Side-chain preferences of a minibinder against a DUF2384 protein

The target is a DUF2384 domain-containing protein from Gammaproteobacteria.

Target sequence: MADNDMTGIERTAIEWLETMRAEDRWNLTMDEMCVLLAASKDQYKTWLELASDEVDFELDEDTLMRASLLAGVHKALALTSPSGQEYAFFNRASKASPFDGRTAKELLLDEPSIEQLFLVRNYFGSRM

Starting binder sequence: SEEELRRKALEILRKAMKDGSMSEEEVMEEFLEYAEEGEDEGLERFFAFIFELFIYLWRWRRR

All structures and binding effects described here are computed, and none has been measured.

The first variant carries E39K+Y56F, and the modelled interaction gets stronger. Position 39, in the binder's second helix, makes no lasting target contact with either side chain. In the third helix, Y56 lies against target W16, A71 and H74 and hydrogen bonds to W16. F56 gives up that bond but keeps the packing, which suggests that the ring matters more than the hydroxyl. The gain cannot be assigned to either mutation alone, and both enter the parent sequence.

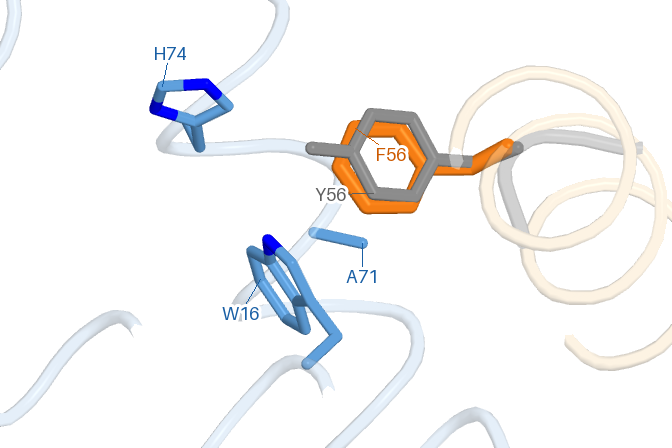
Y56F beside target W16, A71 and H74, with the old side chain in gray, the new one in orange and target residues in blue. The close-ups each come from a single predicted structure, whose polar contacts are dashed; the discussion ignores those that don't recur across predictions.

F56N is strongly disfavored by the calculation and is discarded. The binder can no longer be placed reliably on the target. Asparagine is small and polar, and probably cannot cover the surface that the phenyl ring occupies on target W16, A71 and H74.

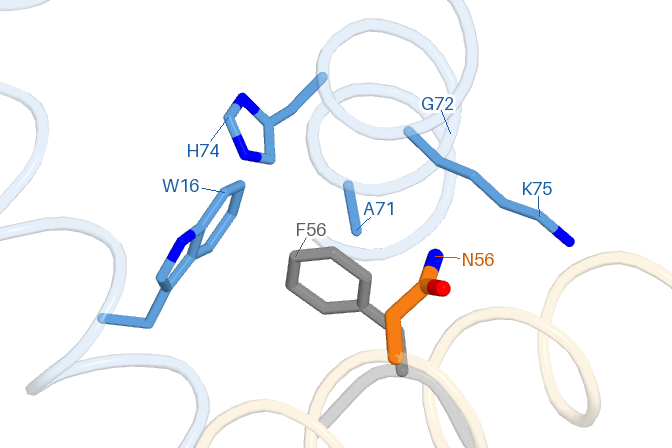
F56N with target W16, A71, G72, H74 and K75.

R14M+F46L is expected to reduce affinity sharply, and the parent sequence is retained. No dependable binding mode emerges. In the parent, R14 of the first helix forms a salt bridge with target E10, while F46 of the third rests on target E61, L64 and M65. Methionine cannot pair with a carboxylate and leucine offers less surface than phenylalanine, so either change could be responsible.

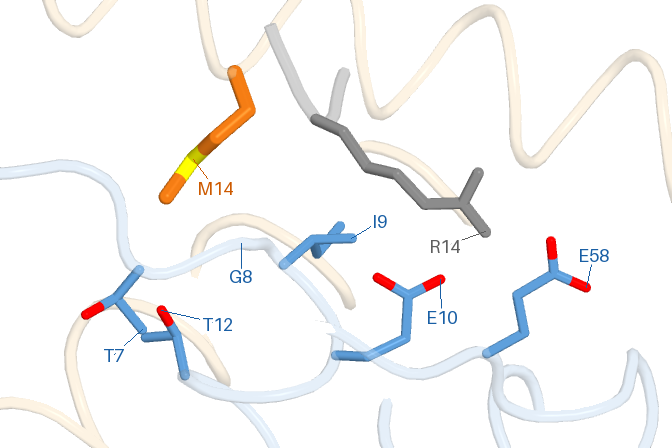
R14M, laid onto the earlier design's pose, with target T7 to E10, T12 and E58.

With M17H+E37A, the modelled interaction gets weaker, and neither mutation is kept. Binder position 37 stays clear of the target. H17, in the first helix, preserves the methionine's contacts with target G8 and I9 and adds a hydrogen bond to the backbone of T7, while binder K18 and R61 lose their packing on target M6 and T7, respectively. The new bond may not repay the cost of partly burying a polar ring, although E37A could also contribute.

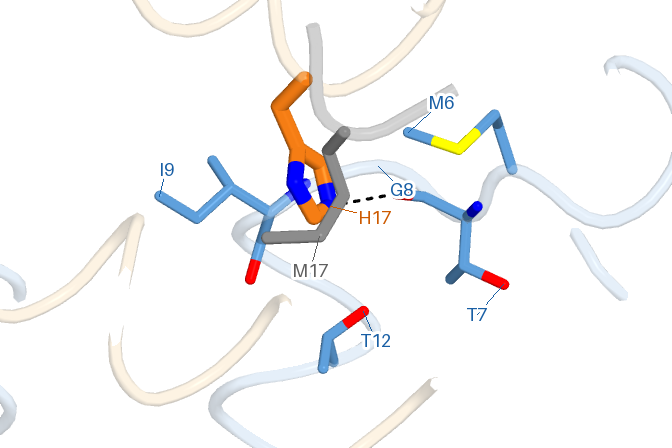
M17H with target M6 to I9 and T12.

The calculation heavily disfavors R14Y+F54L, which yields no trustworthy complex and is set aside. Tyrosine removes the charge that binder R14 presents to target E10, and leucine replaces the third-helix ring that touches target I9. Both poor variants at position 14 lack the arginine, consistent with a useful salt bridge, but each carries a second mutation.

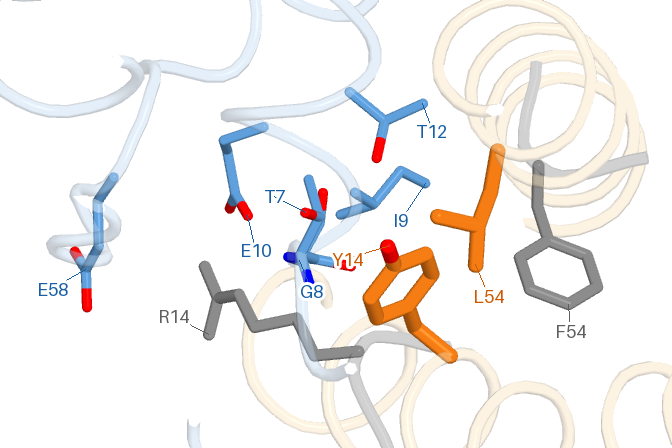
R14Y, laid onto the earlier design's pose, with target T7 to E10, T12 and E58.

For L53K, the modelled interaction gets much weaker, so leucine stays. L53 sits midway along the binder's third helix, against target A67 and S68, and with lysine the binding geometry becomes uncertain. A likely reason is that this snug, uncharged site offers nothing to compensate a buried ammonium group.

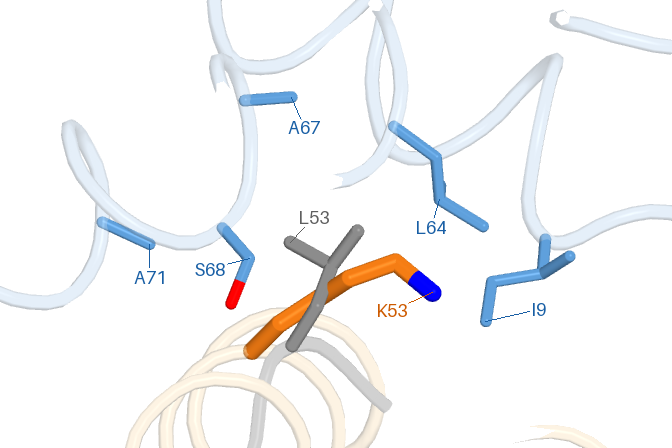
L53K with target I9, L64, A67, S68 and A71.

M17F is expected to enhance affinity and joins the parent sequence. Where methionine reaches target G8 and I9, phenylalanine also covers T7 and T12. Binder L53 gains contact with target L64, while binder R61 loses its packing on T12. A broad nonpolar ring appears well suited to this region, where the target's loop runs into a helix and glycine leaves the backbone exposed.

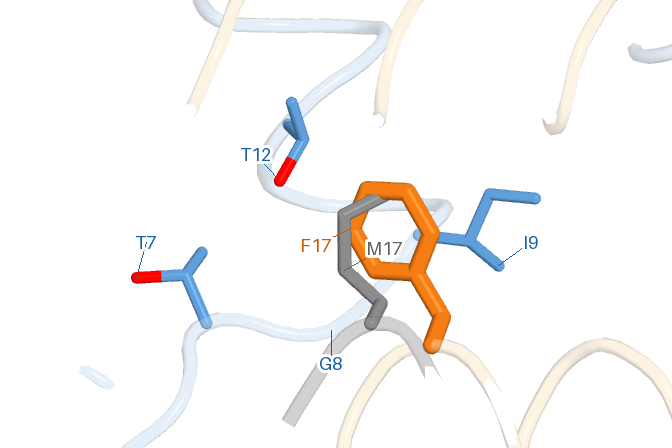
M17F with target T7, G8, I9 and T12.

L10I+F17Y is disfavored by the calculation and is not adopted. In the binder's first helix, I10 keeps the leucine's contact with target L64 and also touches E61. Y17 remains on target G8, I9 and T12 and hydrogen bonds to T12, but leaves T7. As with histidine, a new hydrogen bond at position 17 accompanies a poorer prediction. The site may prefer a wholly nonpolar ring, though the branched isoleucine could equally be at fault.

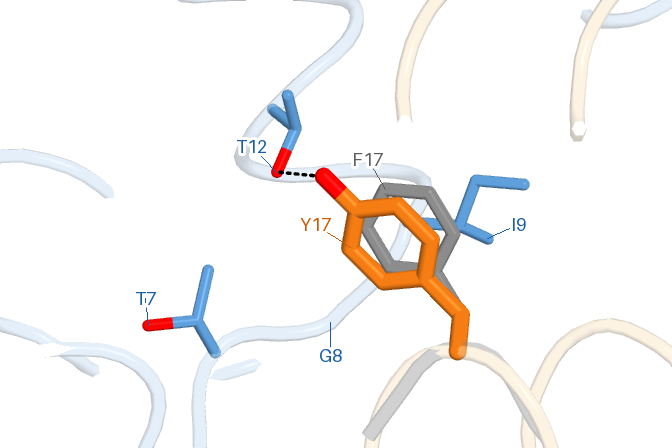
F17Y with target T7, G8, I9 and T12.

A large drop in affinity is expected from I50Y, and the parent sequence is unchanged. I50, in the binder's third helix, packs against target L64, and tyrosine spreads onto M65 and S68 as well. Its neighbors, however, lose interactions: binder F46 with target E61, binder L53 with target A67, and binder F49 its backbone hydrogen bond to target S68. The larger ring seems to disturb the seating of the helix.

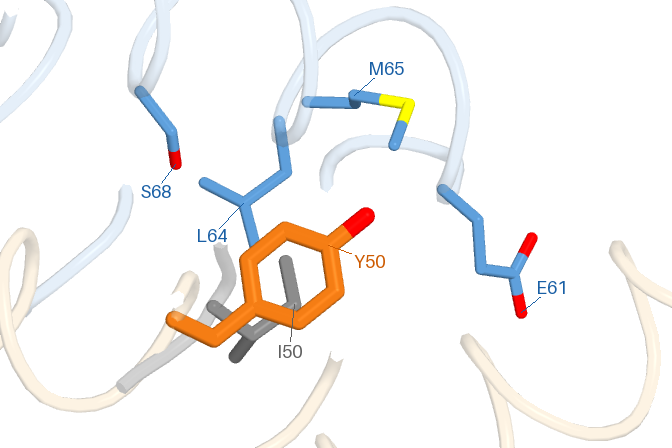
I50Y with target E61, L64, M65 and S68.

When F49L+W60Y is introduced, the modelled interaction gets stronger, and both third-helix mutations are carried forward. L49 retains the contacts with target M65, L69 and F118 and the backbone hydrogen bond to S68, and it now packs on S68 instead of R121. Y60 stays on target T12 and W16 but lacks the tryptophan's contact with E15. Elsewhere, binder K18 gains a salt bridge to target D5, binder R45 meets target F118, and binder F54 leaves target I9. Smaller side chains may let the helix settle more comfortably, but their separate effects are unknown.

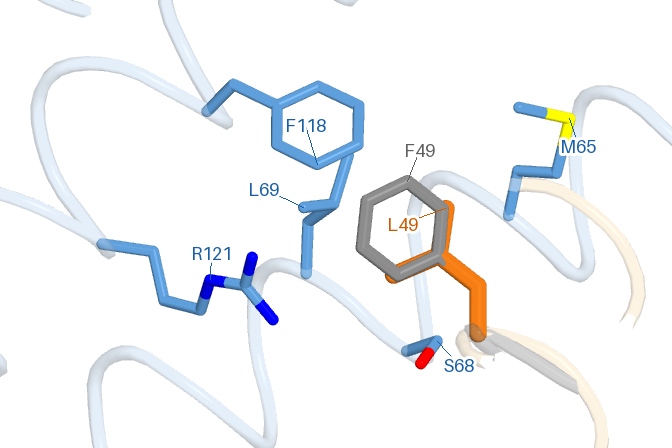
F49L with target M65, S68, L69, F118 and R121.

F17V+K18N is expected to reduce affinity greatly and is dropped. Valine touches only target M6, abandoning the patch from T7 to T12 that phenylalanine covers. Binder K18 forms salt bridges with target D5 and D56 and a backbone hydrogen bond with M6, whereas N18 manages only a bond to the backbone of T7. The salt bridge from binder R6 to target E61 also disappears. Losing both the ring and the charge plausibly loosens the first helix.

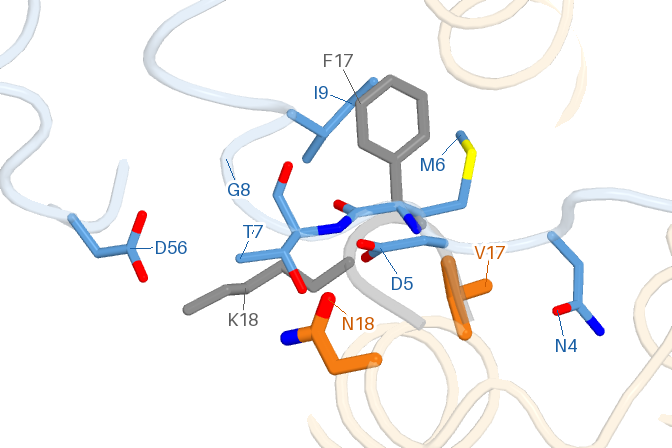
F17V+K18N with target N4 to I9 and D56.

K18G+L53I is also strongly disfavored by the calculation, leaving the parent sequence in place. The model finds no convincing arrangement of the two chains. Glycine removes the lysine's links to target D5 and D56 and tends to destabilize helices. Isoleucine is as hydrophobic as leucine but branches nearer the backbone, and may fit less well against target L64, A67 and S68. Either could account for the result.

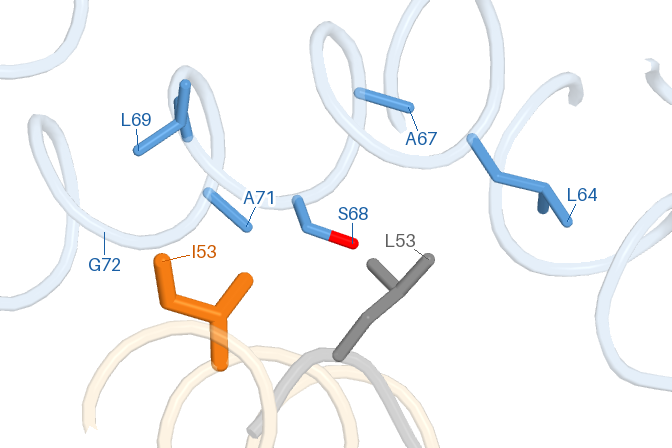
L53I with target L64, A67, S68, L69, A71 and G72.

I50Y, now made in the parent that contains L49 and Y60, gives a weaker modelled interaction and is not retained. The tyrosine contacts target L64 and M65 and hydrogen bonds to the backbone of E61 and M65. Yet binder F46 again loses target E61, and binder K18 loses its salt bridge to target D5. The added bonds apparently do not offset a poorer fit than that of isoleucine.

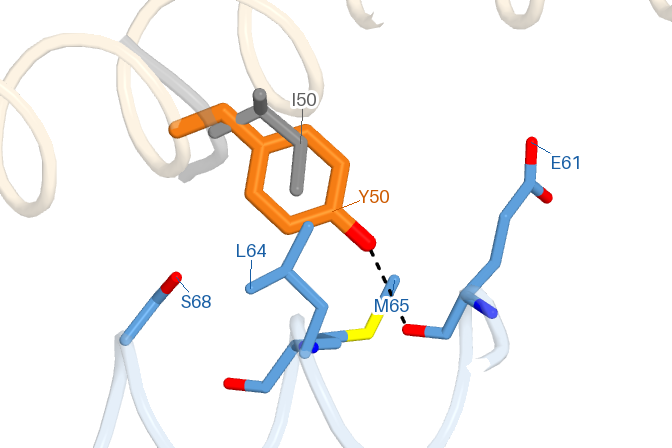
I50Y with target E61, L64, M65 and S68.

F46A+I50Y is expected to reduce affinity, so the parent sequence stands. Alanine gives up the packing of binder F46 on target E61 and M65, while Y50 lies against E61 and L64 and hydrogen bonds to E61. Shrinking the residue one helical turn away thus fails to rescue tyrosine, suggesting that crowding by F46 is not the whole problem.

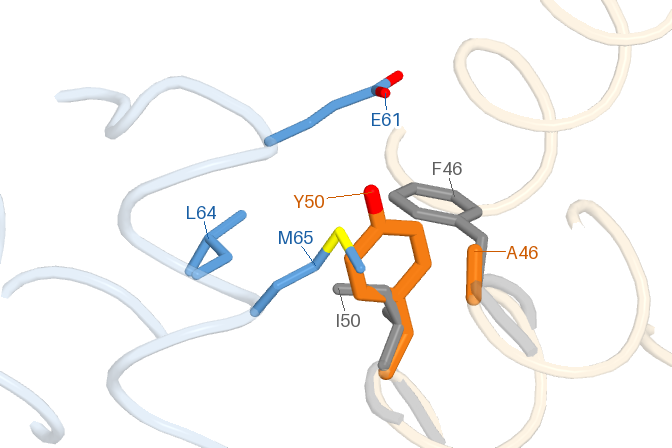
F46A+I50Y with target E61, L64 and M65.

With F31I+I50Y, the modelled interaction gets far weaker, and the variant is rejected. Position 31, in the binder's second helix, has no persistent target contact before or after. Y50 hydrogen bonds to target E61, but neither it nor binder L53 still packs on target L64, and the links from binder F46 to target E61 and binder K18 to target D5 are lost. Since the decline exceeds that of I50Y alone in this parent, F31 may support the interface indirectly through the binder's fold.

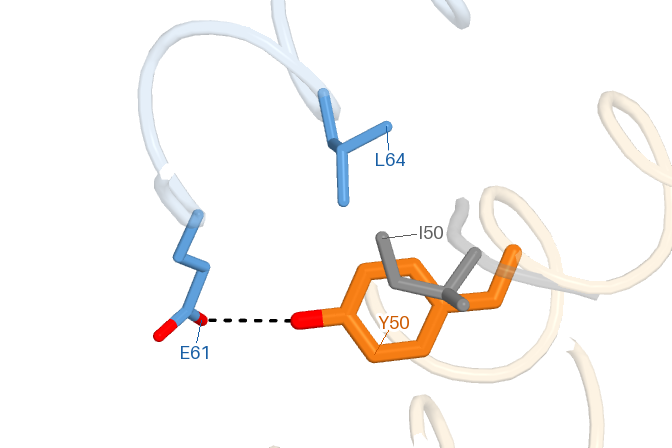
I50Y with target E61 and L64.

L43S leaves the expected affinity essentially unchanged and is not carried forward. Position 43 lies near the start of the binder's third helix, and neither leucine nor serine engages the target steadily, which fits the neutral result.

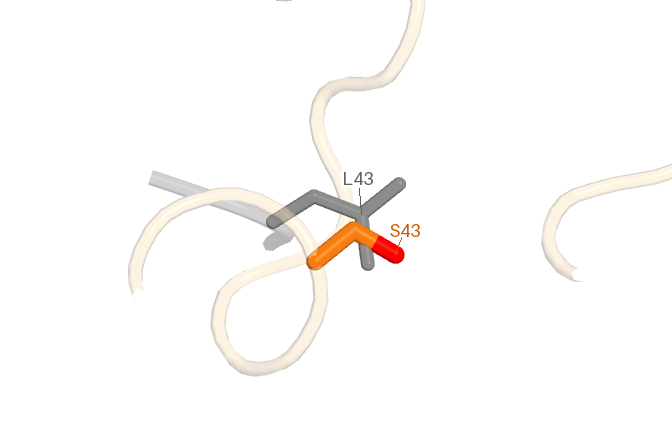
L43S, with no target residue close enough to be drawn.

The best design overall carries M17F+E39K+F49L+Y56F+W60Y. Its complex is modelled with confidence, and its predicted interaction is far stronger than that of the starting binder.

Final binder sequence: SEEELRRKALEILRKAFKDGSMSEEEVMEEFLEYAEEGKDEGLERFFALIFELFIFLWRYRRR

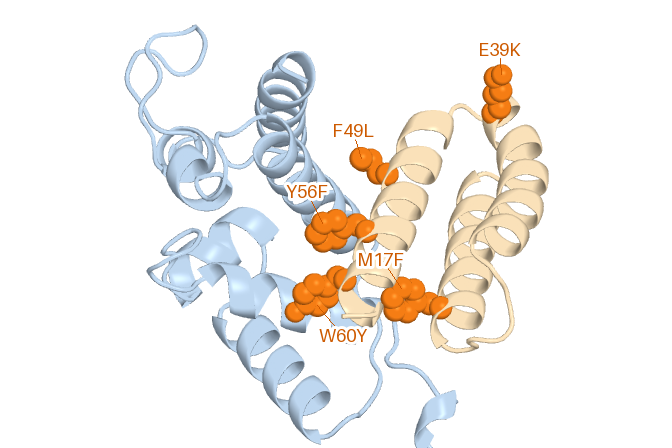
The final complex, with the target in pale blue, the binder in pale orange and the side chains that differ from the start as orange spheres.

The predictions favor a largely hydrophobic third helix laid along the target. Binder F46, L49, I50 and L53 cover the region around target L64, M65 and S68, with leucine preferred to lysine at 53 and isoleucine to tyrosine at 50. Position 56 calls for an aromatic ring against target W16, A71 and H74, while binder L57 and Y60 continue the packing around target T12. In the first helix, phenylalanine is favored at 17, over target T7, G8, I9 and T12.

The favored designs surround this core with complementary charges: binder R6 with target E61, R14 with target E10 and E58, K18 with target D5 and D56, and E52 with target R121. Support for these is less direct, since R14 and K18 change only alongside other residues and R6 and E52 are never varied. The calculations argue against small polar or charged side chains in the core, against removing the positive charges at its rim, and against accepting extra bulk or a new hydrogen bond at the expense of existing packing.